# Shaping an antibody against an IS110 family transposase

The target is a bacterial IS110 family transposase, possibly just one domain of it. The binder, an antibody Fv, sits across a helix, a neighboring strand and nearby loops.

Target sequence: MTTNLLKSVILGVDSHPDIHVGAVINQTGKLLGTHIIQTNQSGYLELLDWALSFGILERAGIEGTGTFGAALTRYLIKNGIYVVEVNRPDRSKPRLEGKSDPLDAENAVRRM

Starting design: VH: EVQLVESGGGLIQPGGSLRLSCVVSGFSLSSYSESWIRQAPGKGLEWVSVIYRLGSTRYADSVKGRFTISRDSSQNTLYLQMNSLRAEDTAVYYCARVHNGYAAWGQGTLVTVSS VL: DIQMTQSPSPLSASVGDRVTITCQASQDISYALNWYQQKPGKAPKLLIHDADDLDAGVPSRFSGSGSGTDFTFTISSLQPEDIATYYCQQAEGFPDTFGGGTKVEIK

Folding the sequences together gives this model.
Amino acid sequence: MTTNLLKSVILGVDSHPDIHVGAVINQTGKLLGTHIIQTNQSGYLELLDWALSFGILERAGIEGTGTFGAALTRYLIKNGIYVVEVNRPDRSKPRLEGKSDPLDAENAVRRM
Amino acid sequence: EVQLVESGGGLIQPGGSLRLSCVVSGFSLSSYSESWIRQAPGKGLEWVSVIYRLGSTRYADSVKGRFTISRDSSQNTLYLQMNSLRAEDTAVYYCARVHNGYAAWGQGTLVTVSS
Amino acid sequence: DIQMTQSPSPLSASVGDRVTITCQASQDISYALNWYQQKPGKAPKLLIHDADDLDAGVPSRFSGSGSGTDFTFTISSLQPEDIATYYCQQAEGFPDTFGGGTKVEIK
């Protein structure tokens, strides 16, 4: 028999015109997953739904709440999620090939 | 106590249809995400489909277009409608609640697709 | 799809032995790895989530470690009731995928 209380998780989002990339971390800072959605209402639902599958969503950190992430921000607030704006990280450091979008989402959640 | 109980399995011919049911107790389906996971005889585990808390659904490529996951929250029942069944769909089908991985499972229902 | 490779399979050990099972992901999955125990005729049982967090009620002889692509599941002192098949499963990317399983037997 296994019964656990839902754990608290945090969503970080790196927003782009055509897609958003979400990352979920747990209370100890472990990355639990990443997820890419289209920048539209059905994608916002999917991202929120996916994030909620990990636990209680304590808050979401969104890059560009007034720009590319504005519609997602309004969507999350309408659904009762506490949203924090996350500043863009320093991009002078090298990036790994093929992993820039998930790394950007992870960095967004970690700057919260 | 959280419980999940599958039913609706049986022997069916290829091309046939079955609907699996998973009756839950100890929690509300509307509060969680739920998956169907299957295990062919003597084989490993394969994820089949998920319905998320707010109603989004996803399917494994092997079943997409043939299987439909749904639920009736008023009856605390999850469903898997399986159409156009193939021999390779033969498996024990489990329903499971998503909660830090698949923390609660039913005992499974056997679906055998054979002529 | 993210492929999960388990080894060894099968594994024979004596009561009291330290048992180690490994799981390798085809790409970086960070900590998004779960371990399950399945006894014959039974549903799987979650033992460990998020690579190293024991599920409630799981005996402390079970542990997990690792991140990225290489993960380890350990039974510190094998007991007769630990005869089962053990599966890893990644939850980082769609679709969820499982390792092929490791059957643990008492010799």
């Amino acid at each position: 028999m296994t019964t656990n209380l839902l754990k608290s998780v945090i969503l970080g989002v790196d927003s782009h015109p055509d897609i958003h990339v979400g990352a979920v971390i747990n209370q100890t800072g472990k990355l639990l997953g990443t997820h890419i959605i289209q920048t539209n209402q059905s994608g916002y639902l999917e991202l929120l739904d996916w994030a909620l599958s990990f636990g209680i969503l304590e808050r979401a950190g969104i890059e560009g709440t007034g720009t590319f992430g504005a519609a997602l921000t309004r969507y999350l607030i309408k659904n009762g999620i506490y949203v924090v704006e996350v500043n863009r990280p320093d991009r002078s450091k090298p990036r790994l090939e093929g992993k820039s979008d998930p790394l950007d989402a992870e960095n967004a959640v970690r700057r919260m | 106590e959280v419980q999940l109980v599958e039913s609706g399995g049986g022997l069916i011919q290829p091309g046939g249809s079955l609907r699996l049911s998973c009756v839950v107790s100890g929690f509300s389906l509307s509060s969680y995400s739920e998956s169907w996971i299957r295990q062919a005889p003597g084989k490993g585990l394969e994820w089949v489909s998920v319905i998320y808390r707010l109603g989004s659904t996803r399917y494994a490529d092997s079943v997409k277009g043939r299987f439909t996951i749904s639920r009736d929250s008023s009856q605390n029942t999850l469903y898997l409608q399986m159409n156009s069944l193939r021999a390779e769909d033969t498996a024990v089908y489990y329903c499971a609640r998503v909660h830090n991985g698949y923390a609660a499972w039913g005992q499974g229902t056997l679906v055998t697709v054979s002529s | 799809d993210i492929q999960m490779t388990q080894s060894p399979s099968p594994l024979s050990a004596s009561v009291g032995d330290r048992v180690t099972i490994t799981c390798q992901a085809s790409q970086d999955i960070s900590y998004a790895l779960n371990w399950y125990q399945q006894k014959p005729g039974k549903a799987p049982k979650l033992l460990i989530h998020d690579a190293d967090d024991l599920d409630a009620g799981v005996p402390s002889r079970f542990s997990g470690s690792g991140s990225g692509t290489d993960f380890t599941f350990t039974i510190s002192s094998l007991q007769p009731e630990d005869i089962a098949t053990y599966y890893c499963q990644q939850a980082e990317g769609f679709p969820d995928t499982f390792g092929g399983g490791t059957k643990v037997e008492i010799k």

All structures and binding changes here come from computation, and none has been observed experimentally. H: and L: mark the binder's heavy and light chains, while unprefixed residues belong to the target. Numbering is sequential along each chain. Each step is made on the running best and compared with it.

## Step 1: H:L54G

Problem: H:L54, in CDR-H2, rests against L45, L48, D49 and L52 on the target helix, and its backbone hydrogen-bonds to D49. What does glycine do here?

Solution: Predicted binding is far weaker, and the starting design stays. No reliable pose emerges, probably because glycine leaves the helix's leucine patch uncovered.

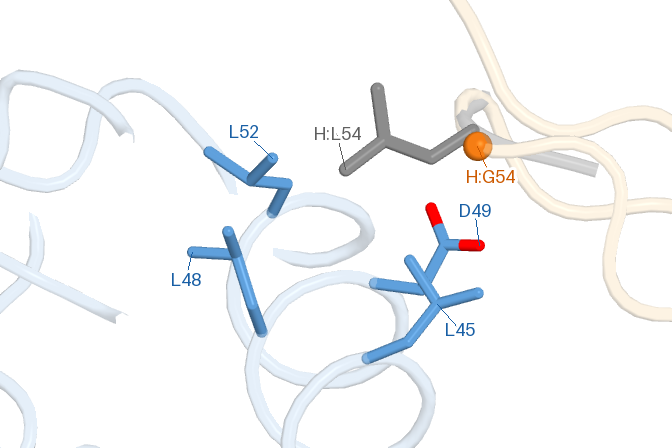
H:L54G is laid onto the earlier pose beside L45, L48, D49 and L52, with the old side chain gray, the new orange and target residues blue. Here and below, any dashes link polar atoms that lie close in one sampled model; some don't hold up in repeat predictions, and the text doesn't count them.

## Step 2: H:L54N

Problem: What if the same leucine on that patch becomes asparagine, similar in size but polar?

Solution: This is a much poorer predicted binder, again without a trustworthy pose, and is dropped. Together with glycine, it suggests that the patch needs hydrophobic bulk.

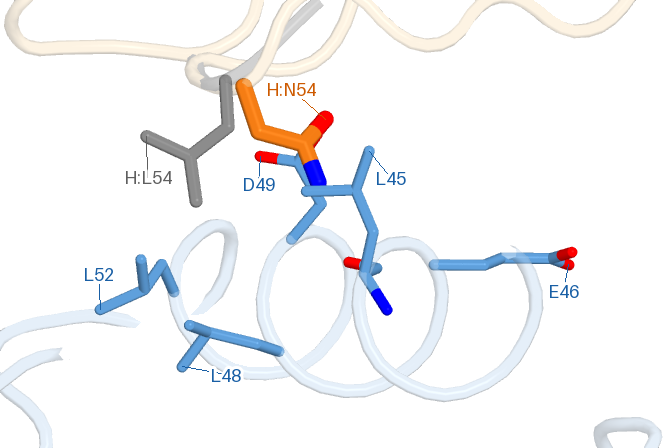
H:L54N is overlaid on the earlier pose near L45, E46, L48, D49 and L52.

## Step 3: L:S30Y

Problem: L:S30, in CDR-L1, touches L31 and hydrogen-bonds to its backbone. How does tyrosine compare?

Solution: The predicted effect is strongly positive, making this the running best. Tyrosine lies along L31, L32, G33 and T34 and hydrogen-bonds to T34. Its ring likely covers strand surface that serine cannot reach. The pose also shifts, moving H:H99 from N4 toward K7, G55 and I56.

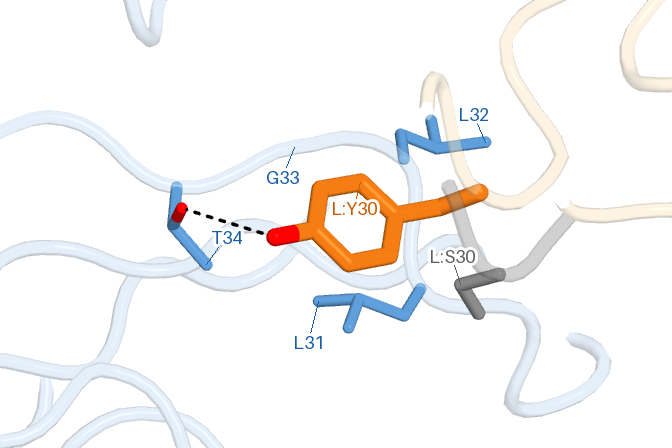
L:S30Y is shown with L31, L32, G33 and T34.

## Step 4: L:D50S and L:D52Y

Problem: In CDR-L2, L:D50 hydrogen-bonds to N26, touches L32 and bonds to K30 through its backbone, while L:D52 forms a salt bridge with K30. What follows from serine and tyrosine?

Solution: Predicted binding is much weaker, so both are discarded. No pose is dependable. Removing two negative charges near K30 may be the cause, though neither replacement is isolated.

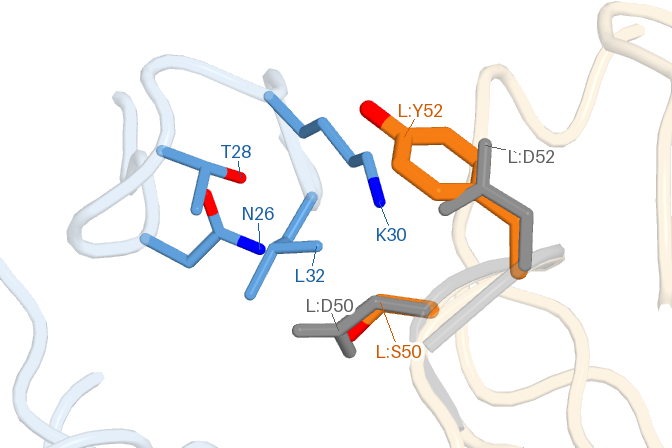
L:D50S and L:D52Y are overlaid on the earlier pose near N26, T28, K30 and L32.

## Step 5: H:N100I

Problem: H:N100, in CDR-H3, contacts K7 and F54 and shares a backbone hydrogen bond with F54. What does isoleucine change?

Solution: Predicted binding is about the same, and asparagine stays. Isoleucine leans on L5 and K7, while the F54 contacts and a salt bridge from L:D55 to K7 disappear. New packing may offset those losses.

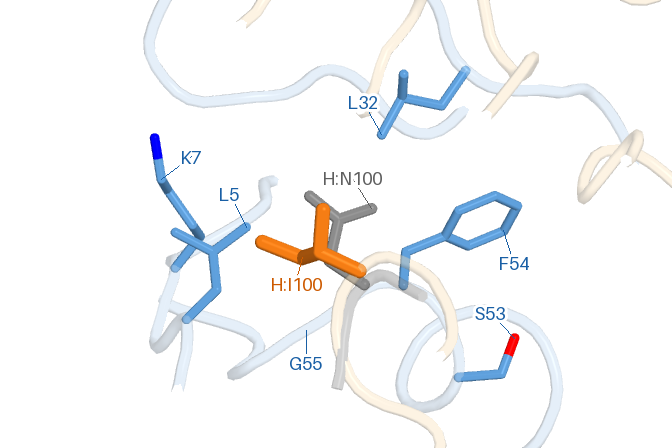
H:N100I appears with L5, K7, L32, S53, F54 and G55.

## Step 6: H:R53D

Problem: H:R53, in CDR-H2, only grazes D49 and L52. How does reversing its charge play out?

Solution: The predicted effect is strongly negative, and arginine is kept. The variant has no credible pose. Aspartate probably brings a repelling charge close to D49, which neighboring CDR-H2 residues hydrogen-bond to.

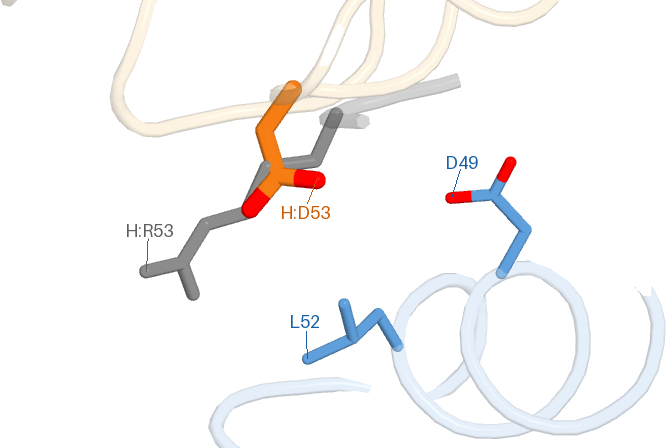
H:R53D is laid onto the earlier pose beside D49 and L52.

## Step 7: H:H99Q

Problem: H:H99, in CDR-H3, nestles against K7, G55 and I56. How does glutamine fare?

Solution: The predicted effect is neutral, leaving the running best unchanged. Glutamine keeps only the K7 contact, which suggests that touching G55 and I56 contributes little.

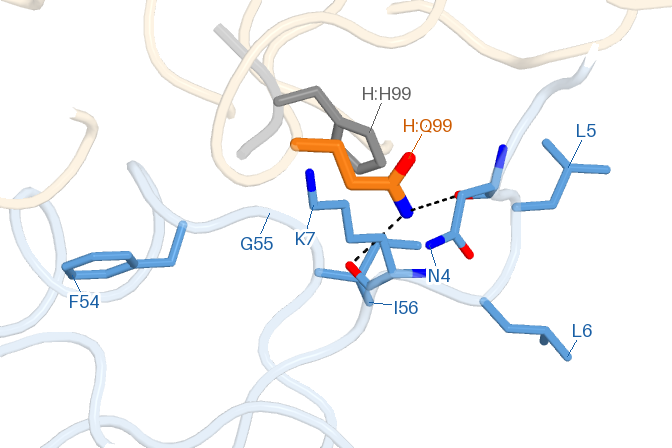
H:H99Q is shown among N4, L5, L6, K7, F54, G55 and I56.

## Step 8: H:Y52Q and L:Y31E

Problem: H:Y52 lies against D49 and S53. L:Y31 lies against K30 and L31, pairing its backbone with that of L31. What happens with glutamine and glutamate?

Solution: The pair makes a far poorer predicted binder and is not kept. No convincing pose is found. Losing flat aromatic surface is a plausible cause, but either replacement could be responsible.

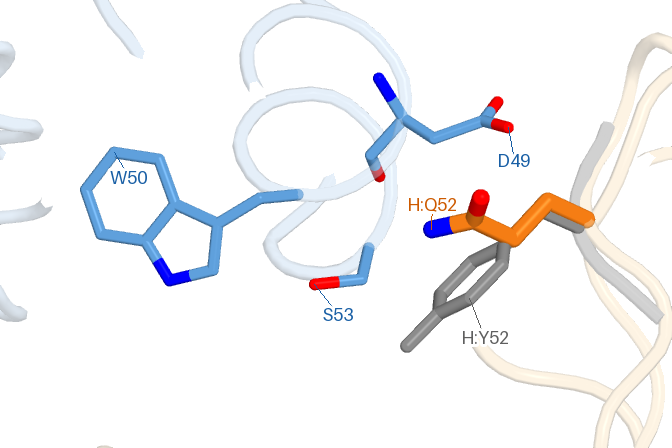
H:Y52Q is overlaid on the earlier pose near D49, W50 and S53.

## Step 9: H:Y52F

Problem: H:Y52 meets the helix at D49 and S53. What does removing just its hydroxyl do?

Solution: Predicted binding is stronger, and this becomes the running best. Phenylalanine touches the same residues, while H:R97 and H:V98 gain contact with L6 and a few other contacts drop away. The hydroxyl has no hydrogen bond to the target and may be costly to bury, though the contacts do not settle this.

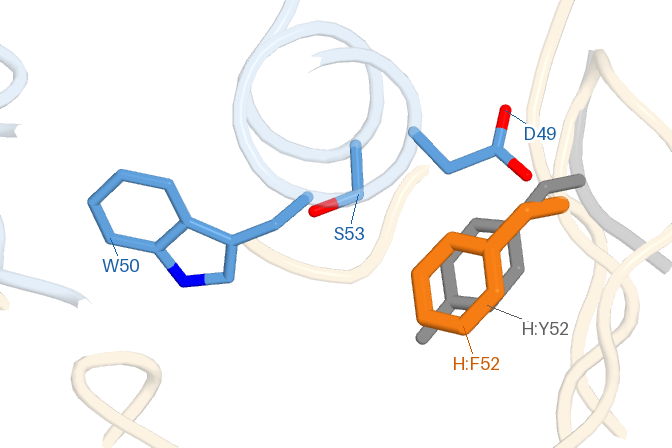
H:Y52F is shown with D49, W50 and S53.

## Step 10: L:Y30V and L:Y31R

Problem: L:Y30 covers L31 through T34 and hydrogen-bonds to T34, while L:Y31 holds K30 and L31. How do valine and arginine compare?

Solution: Predicted binding is far weaker, so both tyrosines remain. The pose cannot be placed with confidence. Valine may be too short to span the strand, and arginine may repel K30, but their effects cannot be separated.

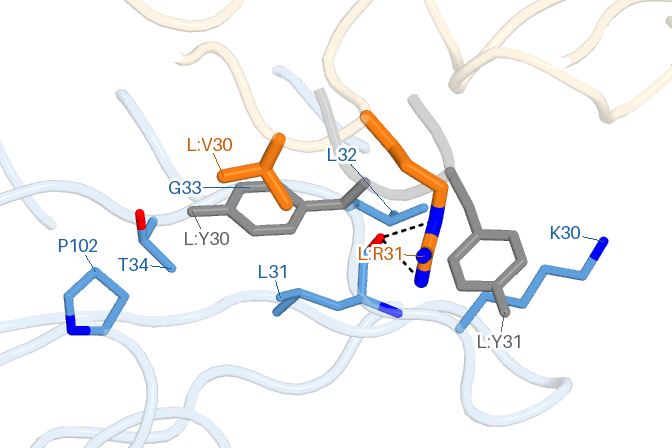
L:Y30V and L:Y31R appear with K30, L31, L32, G33, T34 and P102.

## Step 11: L:A32G and L:E92S

Problem: L:A32 touches the target's L32. L:E92, in CDR-L3, contacts G33 and hydrogen-bonds to the T34 backbone. What comes of shrinking both?

Solution: The result is a better predicted binder, and both replacements join the running best. Glycine only brushes L31 and L32. Serine hydrogen-bonds to the L32 backbone, and its own backbone bonds to W50. Smaller residues may let the loops settle more comfortably, though the credit belongs to the pair.

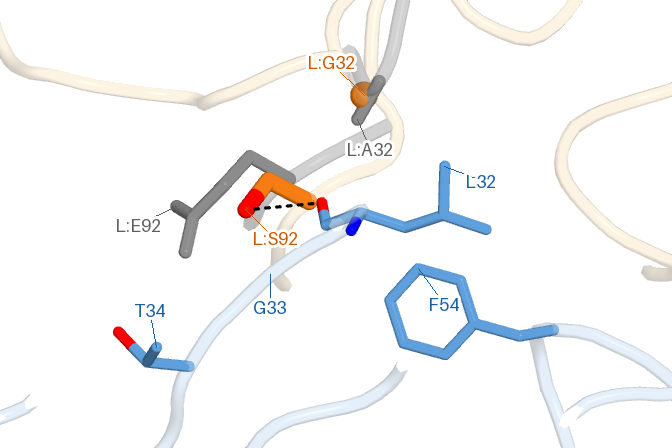
L:E92S and L:A32G are shown with L32, G33, T34 and F54.

## Step 12: H:R53Q and L:D96R

Problem: H:R53 skims D49 and L52, and L:D96, in CDR-L3, has no lasting target contact. What do glutamine and arginine bring?

Solution: Predicted binding is essentially unchanged, and neither is adopted. Glutamine rests on L52, and the new arginine hydrogen-bonds to S53. A positive charge at H:53 appears dispensable, unless the two effects cancel.

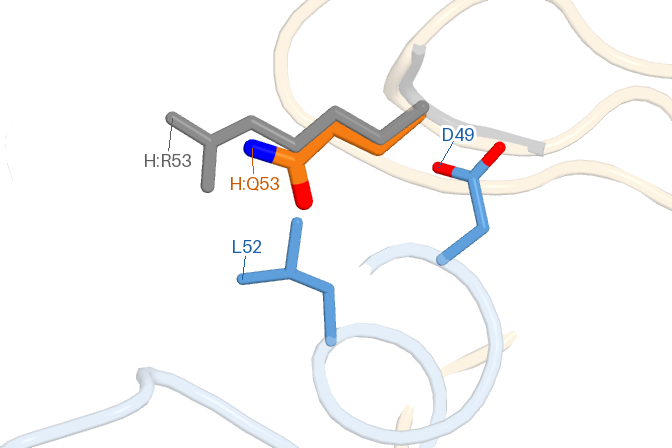
H:R53Q is shown beside D49 and L52.

## Step 13: L:D96R

Problem: What does arginine do alone in place of L:D96, which makes no steady target contact?

Solution: The predicted effect is again neutral, so aspartate stays. The hydrogen bond to S53 returns, perhaps only repaying the cost of immobilizing a long side chain. This implies that H:R53Q also matters little.

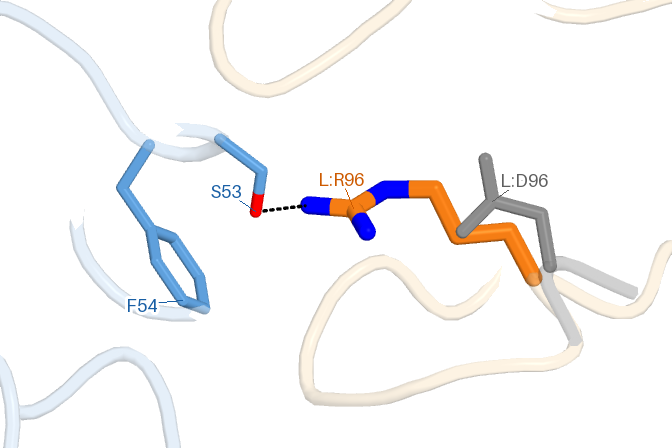
L:D96R appears with S53 and F54.

## Step 14: H:F52Y and H:N100Y

Problem: H:F52 now contacts D49, while H:N100 touches F54 and shares a backbone hydrogen bond with S53. How does tyrosine at both positions fare?

Solution: Predicted binding is weaker, and the pair is set aside. H:Y52 touches D49 and S53. H:Y100 reaches K7, F54 and G55 and bonds to the S8 backbone, but hydrogen bonds from L:Y30 to T34 and L:S92 to W50 vanish. Undoing step 9 could explain the decline, leaving the role of H:N100Y uncertain.

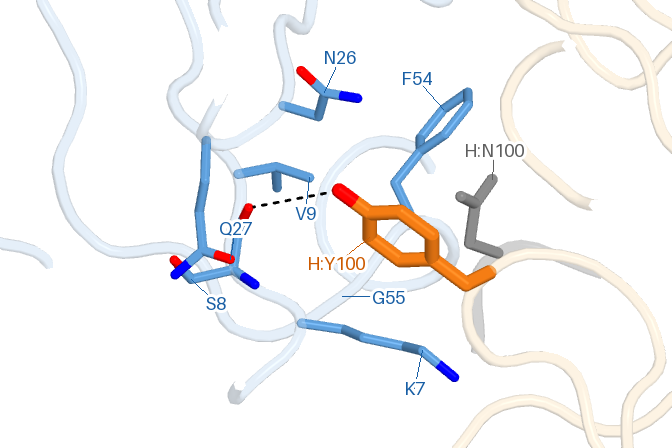
H:N100Y is shown among K7, S8, V9, N26, Q27, F54 and G55.

## Step 15: L:H49E

Problem: The framework residue L:H49 sits against K7. What does glutamate do beside this lysine?

Solution: It is an equivalent predicted binder, so histidine is retained. Glutamate makes no persistent target contact, while L:D50 gains a salt bridge with K7. One interaction seems to substitute for another.

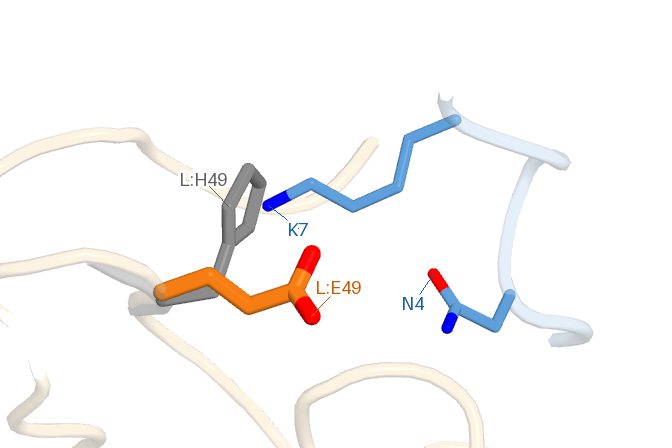
L:H49E is shown near N4 and K7.

## Step 16: H:F52Y and L:G32S

Problem: H:F52 rests on D49, and L:G32 scarcely reaches L31 and L32. What follows from tyrosine and serine?

Solution: The predicted effect is negative, and the running best stands. Tyrosine adds contact with S53 and serine meets L32, while H:H99 loses K7. The restored hydroxyl is again a suspect, although crowding by serine cannot be excluded.

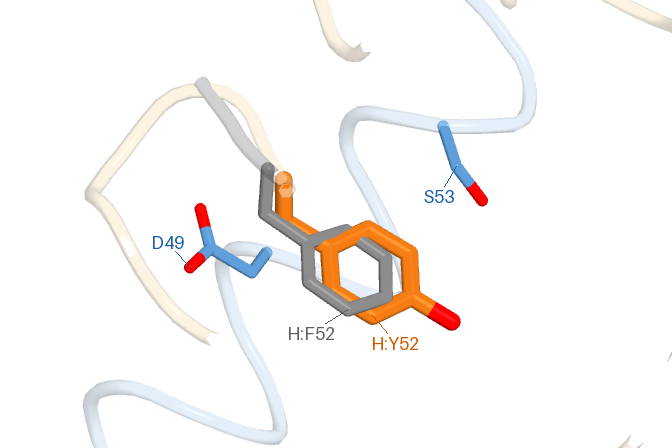
H:F52Y appears with D49 and S53.

## Step 17: H:R53M and L:S92R

Problem: H:R53 lightly touches D49 and L52. L:S92 hydrogen-bonds to the L32 backbone and, through its own backbone, to W50. How do methionine and arginine compare?

Solution: Predicted binding holds level, and neither is carried forward. Methionine contacts L52, while arginine keeps the W50 bond and trades L32 for T34. That backbone bond may matter more than small size at L:92, though the two replacements could mask each other.

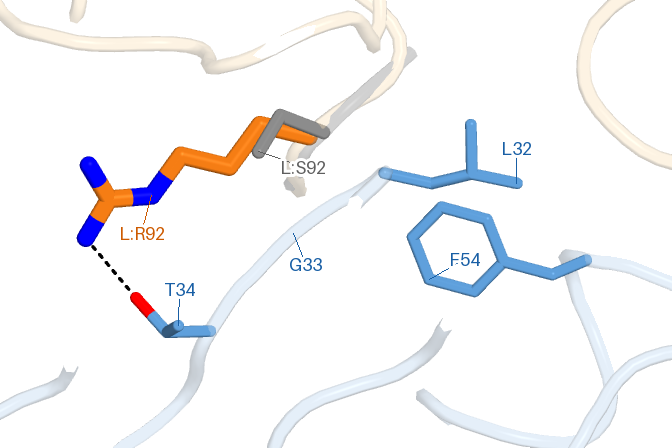
L:S92R is shown with L32, G33, T34 and F54.

## Step 18: L:D52L

Problem: L:D52 forms a salt bridge with K30. What happens when leucine takes its place?

Solution: There is no clear predicted change, and aspartate remains. Leucine lies against K30, and L:D50 loses its backbone bond to that residue. Packing on the lysine's hydrocarbon stem may compensate, with L:D53 still supplying negative charge.

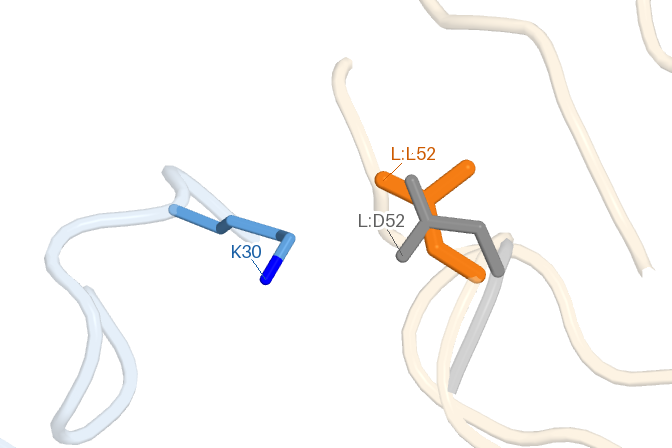
L:D52L is shown beside K30.

## What this target wants from a binder

The overall best carries H:Y52F, L:S30Y, L:A32G and L:E92S. Its predicted binding is far stronger than the starting design's, and its modelled interface is confident.

Final design: VH: EVQLVESGGGLIQPGGSLRLSCVVSGFSLSSYSESWIRQAPGKGLEWVSVIFRLGSTRYADSVKGRFTISRDSSQNTLYLQMNSLRAEDTAVYYCARVHNGYAAWGQGTLVTVSS VL: DIQMTQSPSPLSASVGDRVTITCQASQDIYYGLNWYQQKPGKAPKLLIHDADDLDAGVPSRFSGSGSGTDFTFTISSLQPEDIATYYCQQASGFPDTFGGGTKVEIK

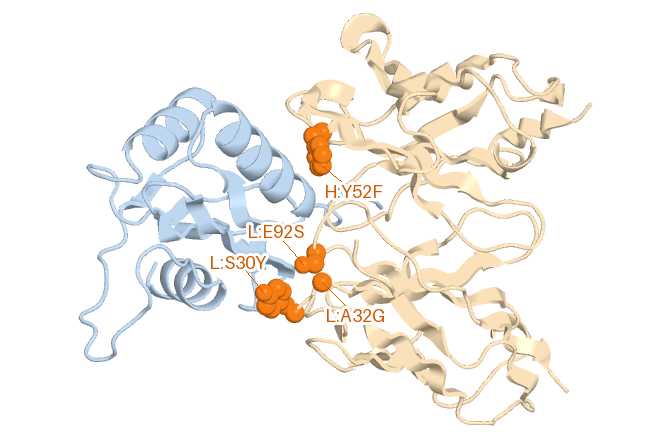
The whole final complex shows the target in pale blue and the binder in pale orange, with side chains that differ from the start as orange spheres.

On the helix, the predictions favor hydrophobic bulk at H:54 to cover L45, L48 and L52, and phenylalanine over tyrosine at H:52. H:S56 and H:R58 supply polar contacts to D49 and E46, though neither is tested.

Along the strand, they favor tyrosine at L:30, with glycine at L:32 and serine at L:92 as a pair. L:Y31 and an acidic CDR-L2 near K30 look worth keeping, on evidence from paired replacements, although L:D52 alone can become leucine. H:99, H:100, L:49 and L:96 each tolerate a replacement without predicted gain.

The predictions argue against glycine or asparagine at H:54, against stripping the aromatic rings from CDR-L1, and against aspartate at H:53 beside D49, where uncharged side chains appear acceptable.